Researcher: The target is a DUF600 family protein from Eubacteriales: MNLDFQDIFNELLNILPSGWENAIFMAEYTSGSYSMRCYSKESNNNYINVMKMKGISKPQVIKTYKALNDIFQKERMELVESSWYAITLKFDKNGKFSSDFDYNSHEENVLEYLEQWEQKNVL

The starting nanobody, numbered sequentially, is: QVQLQESGGGLVQPGGSLRLSCAASGSIFSIANLGWYRQAPGKQRELVAAINFLGSTDYADSVKGRFTISRDNAKNTVYLQMNSLKPEDTAVYYCTADFLRYFRTYWGQGTQVTVSS

Predicted complex (target, then binder):
């Protein structure tokens, strides 16, 4: 495992709104694509996708996700036989942090997988 | 499911030209932002050219005036016309498609471009 979680966190800070308290990030890979999402909340509010927040730069979000893809794909290419297909990161403003990896491919039903992931982790 | 397939790479002398094509299969497409990236041995992948779904283009400084990106939505194809090629253009070139609805990015397998005398 060669992931630099500090570099990943520093990239994600570029897209978190001021006043964020908790965040959840997820990246998911198929054989020729990736998708990513980041949710944040403040105080007792619900999680909201950062792309839907007022004042968030959508070009900056896209730039951040492409930078994260470079980090993730470097490791995934090194782990050929044991590569993970999804990563979930949960963290807060105080530095509490957790990661979870899914080693199963969900390419046949990726939209259903992502909906179930959102229901379990965000909603 | 979308798949991207690049073609048109090869060996060319300095000053020569190549046209890369990238055909998309599956449901895309007219709403995708398309791009070409390249990766030389031992270097990070870099953006070469991008064209958004409205047709607006962007280029790396190193290729401005020499490369032209275009798209043909009827053929589900994006092109990269590469003129006045230099040895430093040698790389594997990758086609990408960004679908903003799900923030999903697709990439192809890449096509090798080699510029040498």
């Amino acid at each position: 495992m060669n992931l630099d979680f500090q570099d990943i966190f520093n990239e994600l800070l570029n897209i978190l709104p001021s006043g964020w308290e908790n965040a959840i990030f997820m990246a998911e890979y198929t054989s020729g694509s990736y998708s990513m999402r980041c949710y944040s909340k403040e105080s007792n509010n619900n999680y909201i996708n950062v792309m839907k927040m007022k004042g968030i730069s959508k070009p900056q979000v896209i730039k951040t996700y492409k930078a994260l893809n470079d980090i993730f794909q470097k490791e995934r290419m090194e782990l050929v036989e044991s590569s993970w297909y999804a990563i979930t990161l949960k963290f807060d403003k105080n530095g509490k942090f957790s990661s979870d990896f899914d080693y199963n491919s969900h390419e046949e039903n990726v939209l259903e997988y992502l909906e179930q992931w959102e229901q379990k982790n965000v909603l | 499911q979308v798949q991207l397939q690049e073609s048109g790479g090869g060996l060319v002398q300095p000053g020569g030209s190549l046209r890369l094509s990238c055909a998309a299969s599956g449901s895309i497409f007219s709403i995708a932002n398309l791009g070409w990236y390249r990766q030389a041995p031992g270097k990070q992948r870099e953006l070469v050219a991008a064209i958004n779904f409205l047709g607006s283009t962007d280029y790396a400084d190193s290729v401005k005036g020499r490369f032209t990106i275009s798209r043909d939505n009827a053929k589900n194809t994006v092109y990269l016309q590469m003129n006045s090629l230099k040895p430093e253009d040698t790389a594997v070139y990758y086609c990408t498609a960004d679908f903003l609805r799900y923030f999903r990015t697709y990439w192809g397998q890449g096509t090798q471009v080699t510029v040498s005398s």

Modeller: All structures and outcomes here are computed predictions of the binding interface, not measurements.

Researcher: Does swapping D to E at position 98 in the binder's CDR3 cost us any binding?

Modeller: No, predicted binding holds. Both acids form a salt bridge with target K66, so the extra length seems tolerated. The working design, our best so far, keeps D98.

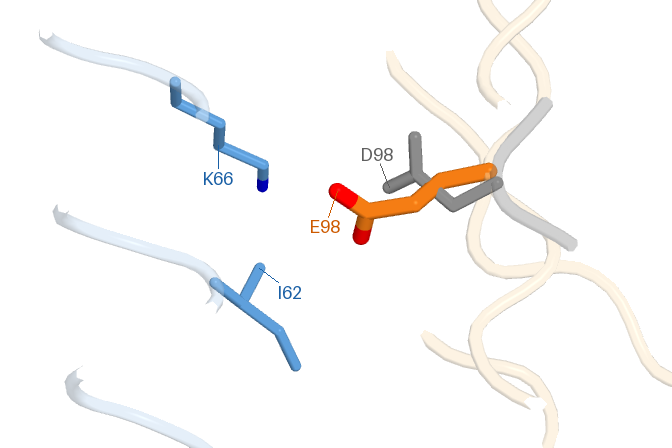
D to E at position 98 beside I62 and K66, with the old side chain gray, the new one orange and target residues blue. Each close-up shows one of several predicted models, with close polar atoms joined by dashes; the description keeps to bonds found in a majority of the models.

Researcher: Does R to Y at position 104, also in CDR3, damage the interface?

Modeller: Yes, binding likely suffers badly. R104 forms a salt bridge with target E28, hydrogen bonds to S33 and S35, and lies along the strand from S33 to S35. Tyrosine cannot supply that charge, and the variant has no reliable placement on the target.

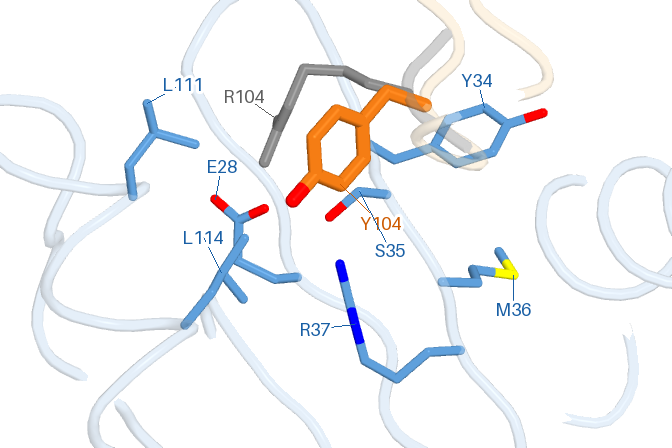
R to Y at position 104, overlaid on the earlier pose, near target E28, S35 and R37.

Researcher: How's binding affected by F to Y at position 103 with R to M at position 104?

Modeller: Very negatively, in the prediction. Binder F103 rested against target M51, but now the binding arrangement is uncertain. Losing the arginine is a plausible cause, though this variant cannot separate the swaps.

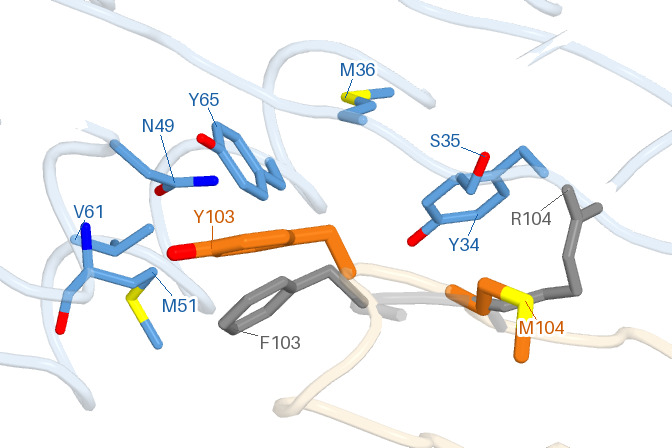
F to Y at position 103 and R to M at position 104, overlaid on the earlier pose, near target Y34, S35 and M51.

Researcher: Is T to V at position 105 better, worse or the same?

Modeller: Far better, as modelled, and it becomes the working design. Both residues pair backbone to backbone with target Y34 and pack against it. Valine has a methyl in place of threonine's hydroxyl, which probably suits that aromatic neighbour. Binder F103 now touches Y34 too. The gain comes despite binder Y37 losing its hydrogen bond to K66, and R104 nearing the target's like-charged R37.

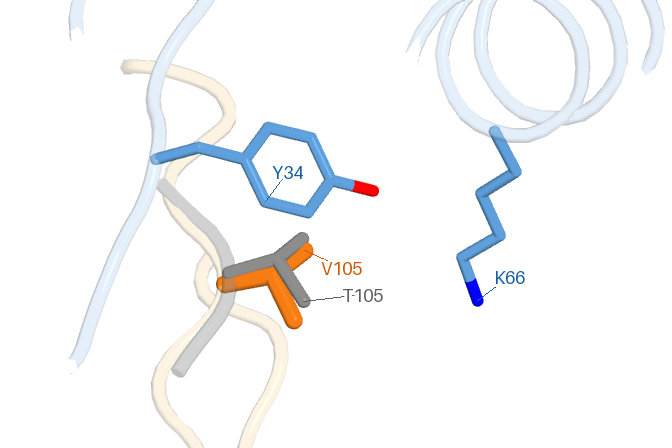
T to V at position 105, with target Y34 and K66.

Researcher: Does R to W at position 104 weaken or strengthen the association?

Modeller: It is predicted to weaken it greatly, leaving no dependable pose. Tryptophan removes the positive charge near target R37, but bulk apparently cannot replace arginine's bonds to E28 and the serines.

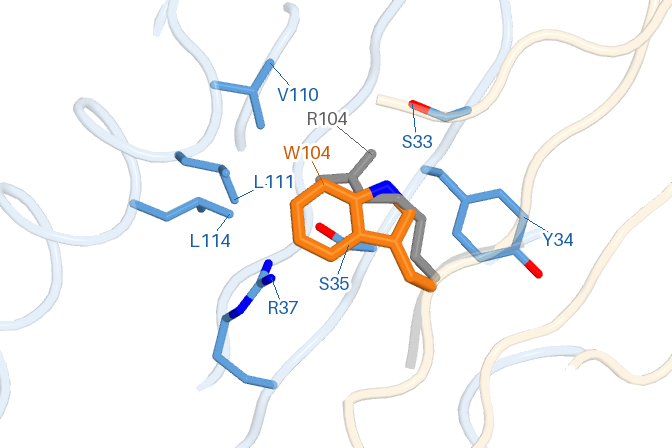
R to W at position 104, with target S33, Y34, S35 and R37.

Researcher: Do L to D at position 54 and V to T at position 105 cost us anything?

Modeller: Yes, much predicted binding is lost. Position 54, in CDR2, has no lasting target contact with either residue. Threonine keeps the backbone bond, but binder F103 loses its packing on target Y34. Undoing the helpful valine swap could account for the drop.

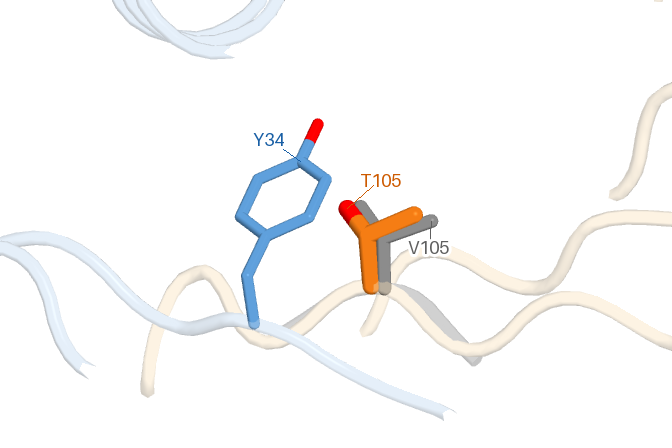
V to T at position 105, with target Y34.

Researcher: Do D to Y at position 98 and R to G at position 104 damage the interface?

Modeller: Yes, likely severely, and no convincing pose emerges. The swaps remove the partners of both target K66 and E28, so their shares of the loss are unclear.

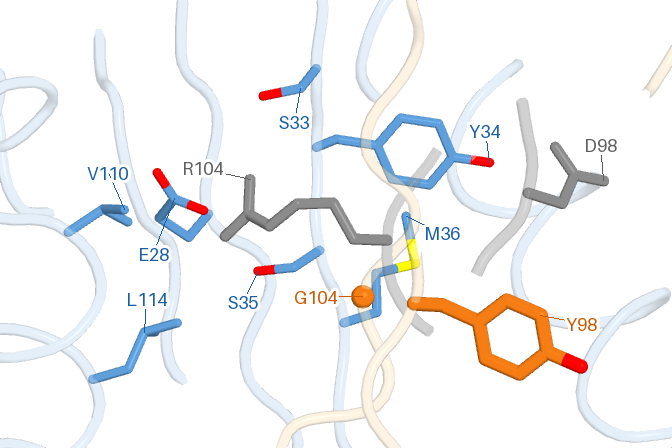
D to Y at position 98 and R to G at position 104, with target E28, S33, Y34 and S35.

Researcher: How's binding affected by F to Q at position 103?

Modeller: The predicted effect is strongly negative. In the working design, F103 nestles among target Y34, M36, I62 and Y65, between strand and helix, and makes a backbone hydrogen bond with M36. Glutamine only grazes the surface, probably being too polar and slender for this hydrophobic patch.

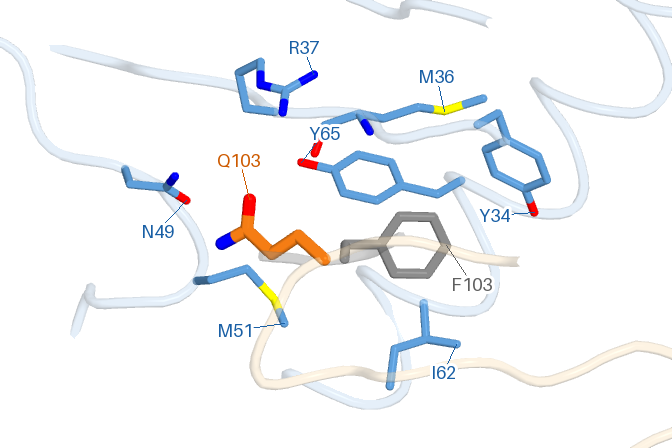
F to Q at position 103, with target Y34, M36, I62 and Y65.

Researcher: Is F to M at position 103 better, worse or the same?

Modeller: Worse in the model, though less so than glutamine. Methionine packs against target M51 and Y65 but gives up Y34, M36 and I62. A flexible hydrophobic chain seems only a partial substitute for a ring.

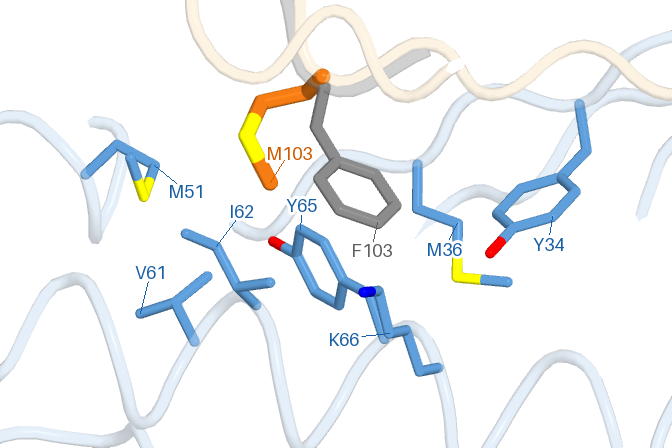
F to M at position 103, with target Y34, M51, I62 and Y65.

Researcher: Does R to S at position 104 weaken or strengthen the association?

Modeller: It weakens the predicted association sharply, and the binder's placement becomes uncertain. Serine can hydrogen bond, but lacks the reach and charge that arginine offers target E28.

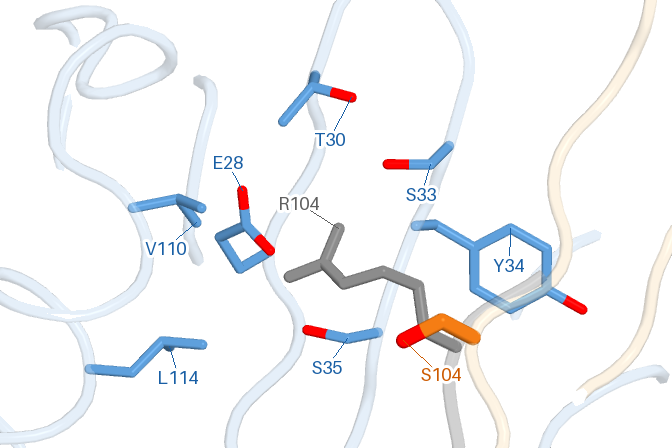
R to S at position 104, overlaid on the earlier pose, near target E28, S33 and S35.

Researcher: Do L to G at position 54 and V to T at position 105 cost us binding?

Modeller: Yes, a large loss is predicted. Position 54 still makes no stable contact. Binder Y37 regains its bond to target K66, but F103 comes away from Y34, I62 and Y65. This again suggests that valine helps seat the nearby ring, although the glycine may also contribute.

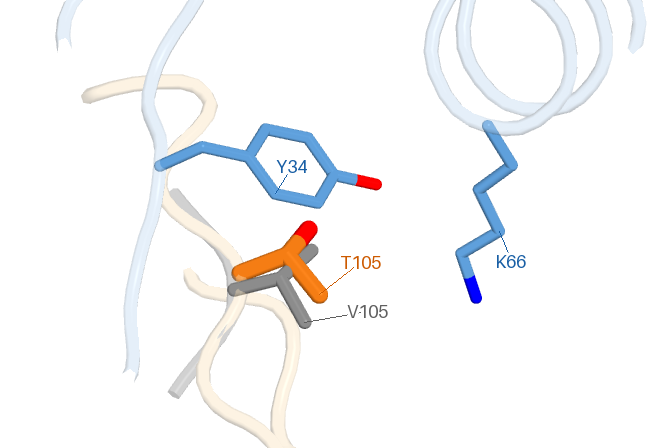
V to T at position 105, with target Y34 and K66.

Researcher: Does V to G at position 105 damage the interface?

Modeller: Yes, binding likely falls a long way. The backbone bond to target Y34 survives, but the packing disappears. Binder W107 gains contact with target Y29 and Q73 without making up for it. Strand pairing alone appears insufficient.

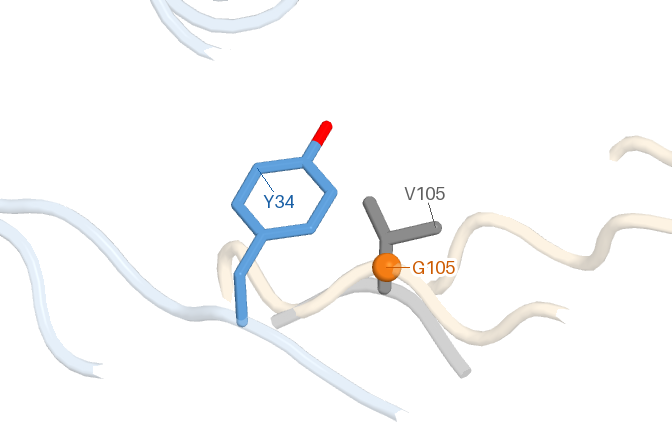
V to G at position 105, with target Y34.

Researcher: How's binding affected by D to W at position 98?

Modeller: Very negatively, by prediction. The salt bridge with target K66 goes, and tryptophan finds no lasting contact. Since glutamate was tolerated, the negative charge probably matters most.

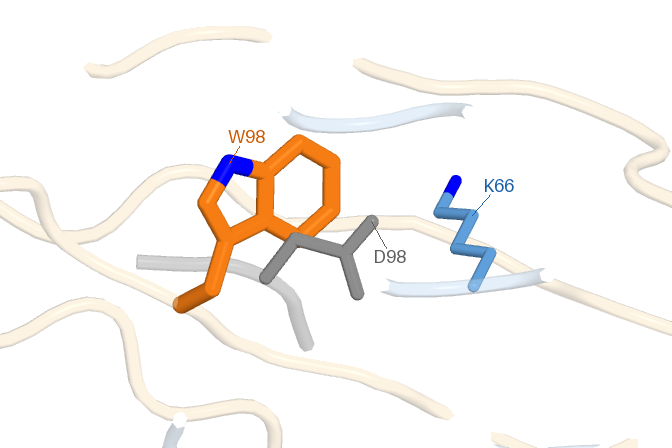
D to W at position 98, with target K66.

Researcher: Is F to D at position 99 better, worse or the same?

Modeller: Better, as computed, so it joins the working design. Neither residue keeps contact with the target at this CDR3 position, so the contacts don't explain the gain.

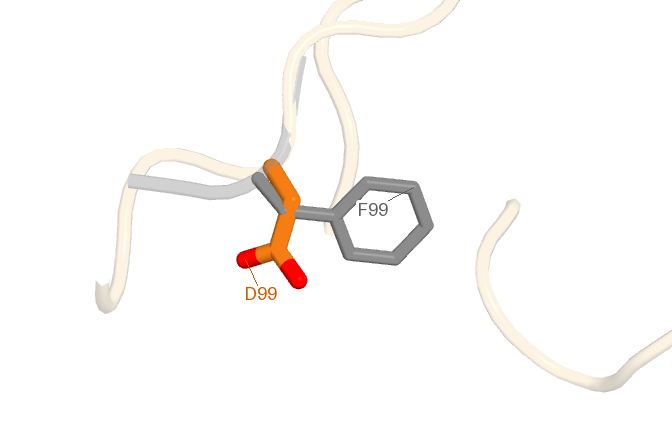
F to D at position 99, with no target residue close enough to draw.

Researcher: Do N to L at position 33 and F to Y at position 103 weaken or strengthen the association?

Modeller: They strengthen it in the prediction, and both carry forward. Tyrosine keeps the ring's packing on target Y34, M36, I62 and Y65 and adds a hydrogen bond to Y34. Binder position 33, in CDR1, has no steady contact before or after. The new bond may help, but neither swap can be credited alone.

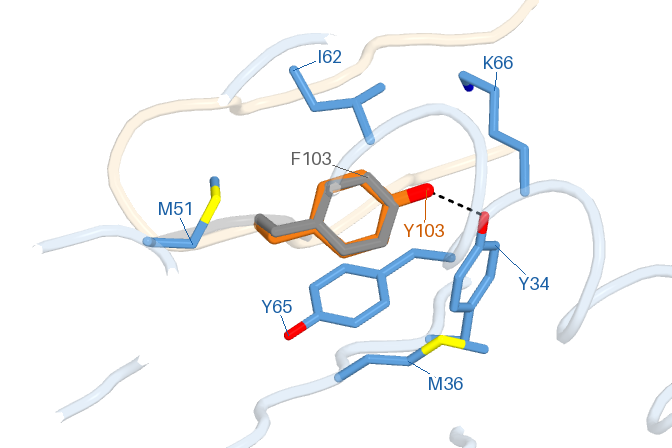
F to Y at position 103, with target Y34, M36, I62 and Y65.

Researcher: Does I to T at position 28 cost us anything?

Modeller: Yes, predicted binding drops. This CDR1 position holds no target contact either way, yet binder Y103 loses its packing and backbone bond with target M36. The effect looks indirect, and its route is unclear.

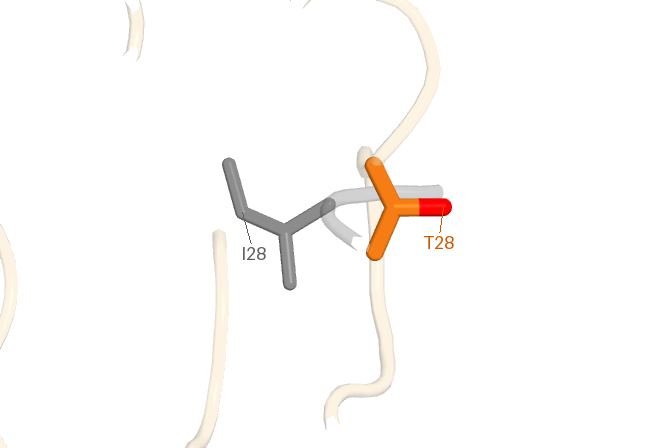
I to T at position 28, with no target residue close enough to draw.

Researcher: Do D to N at position 98 and R to I at position 104 damage the interface?

Modeller: Yes, binding likely suffers heavily. Asparagine loses target K66, while isoleucine retains only packing on S35. Binder Y103 also loses its hold on Y34 and its packing on M36. Removing both salt bridges plausibly loosens the loop.

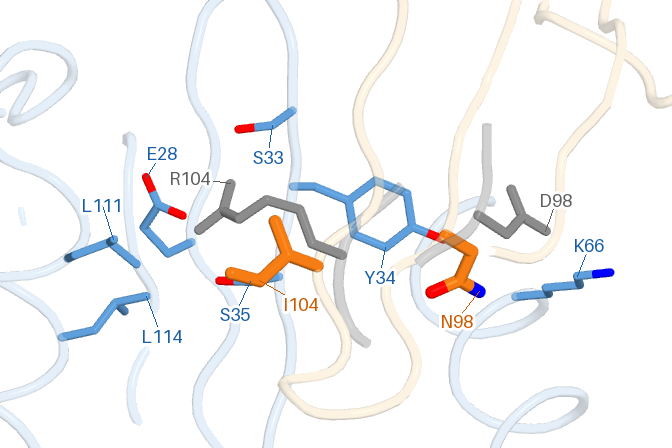
D to N at position 98 and R to I at position 104, with target E28, S35 and K66.

Researcher: How's binding affected by Y to E at position 102 with Y to E at position 103?

Modeller: The modelled effect is strongly negative. Binder Y102 only brushed target M36, and its replacement holds no contact. E103 trades the ring's whole network for packing on M51, and binder Y37's renewed bond to K66 doesn't compensate. A charge probably suits that hydrophobic patch poorly, though the swaps aren't separated.

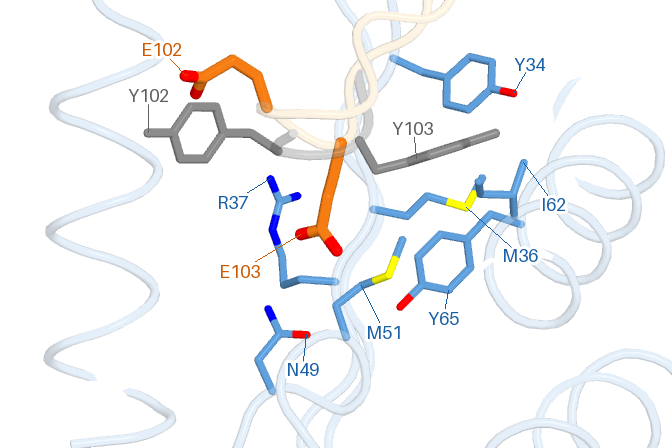
Y to E at positions 102 and 103, with target Y34, M36, M51 and Y65.

Researcher: Which design comes out best, and what does this target want?

Modeller: The best carries N to L at position 33, F to D at position 99, F to Y at position 103 and T to V at position 105. It is predicted to bind far better than the start, with a confidently modelled interface: QVQLQESGGGLVQPGGSLRLSCAASGSIFSIALLGWYRQAPGKQRELVAAINFLGSTDYADSVKGRFTISRDNAKNTVYLQMNSLKPEDTAVYYCTADDLRYYRVYWGQGTQVTVSS

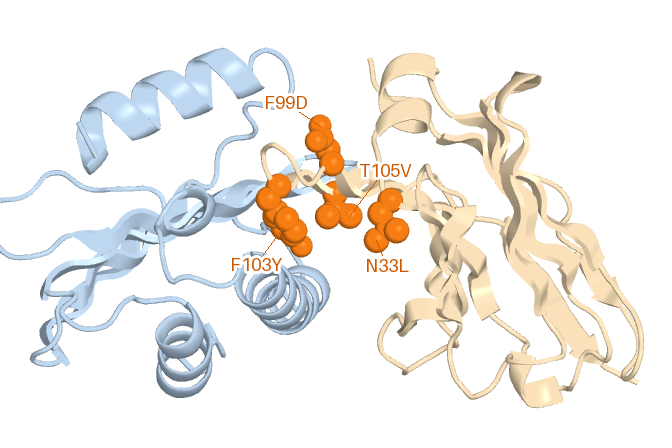
The final complex, with the target pale blue, the binder pale orange and changed side chains as orange spheres.

Modeller: The predictions favor a CDR3 paired along the target strand around Y34. They favor an acid at binder position 98 for K66, an aromatic ring at 103 between strand and helix, arginine at 104 for E28, S33 and S35, and hydrophobic valine at 105 against Y34. Binder L100 on I62, Y106 on S33 and framework W107 on G32 to Y34 complete the interface, though none was varied.

They disfavor losing either salt bridge, replacing the ring at 103 with a flexible or charged chain, and putting threonine or glycine at 105. Positions without direct contact, such as binder 28 and 99, can still shift predicted binding either way.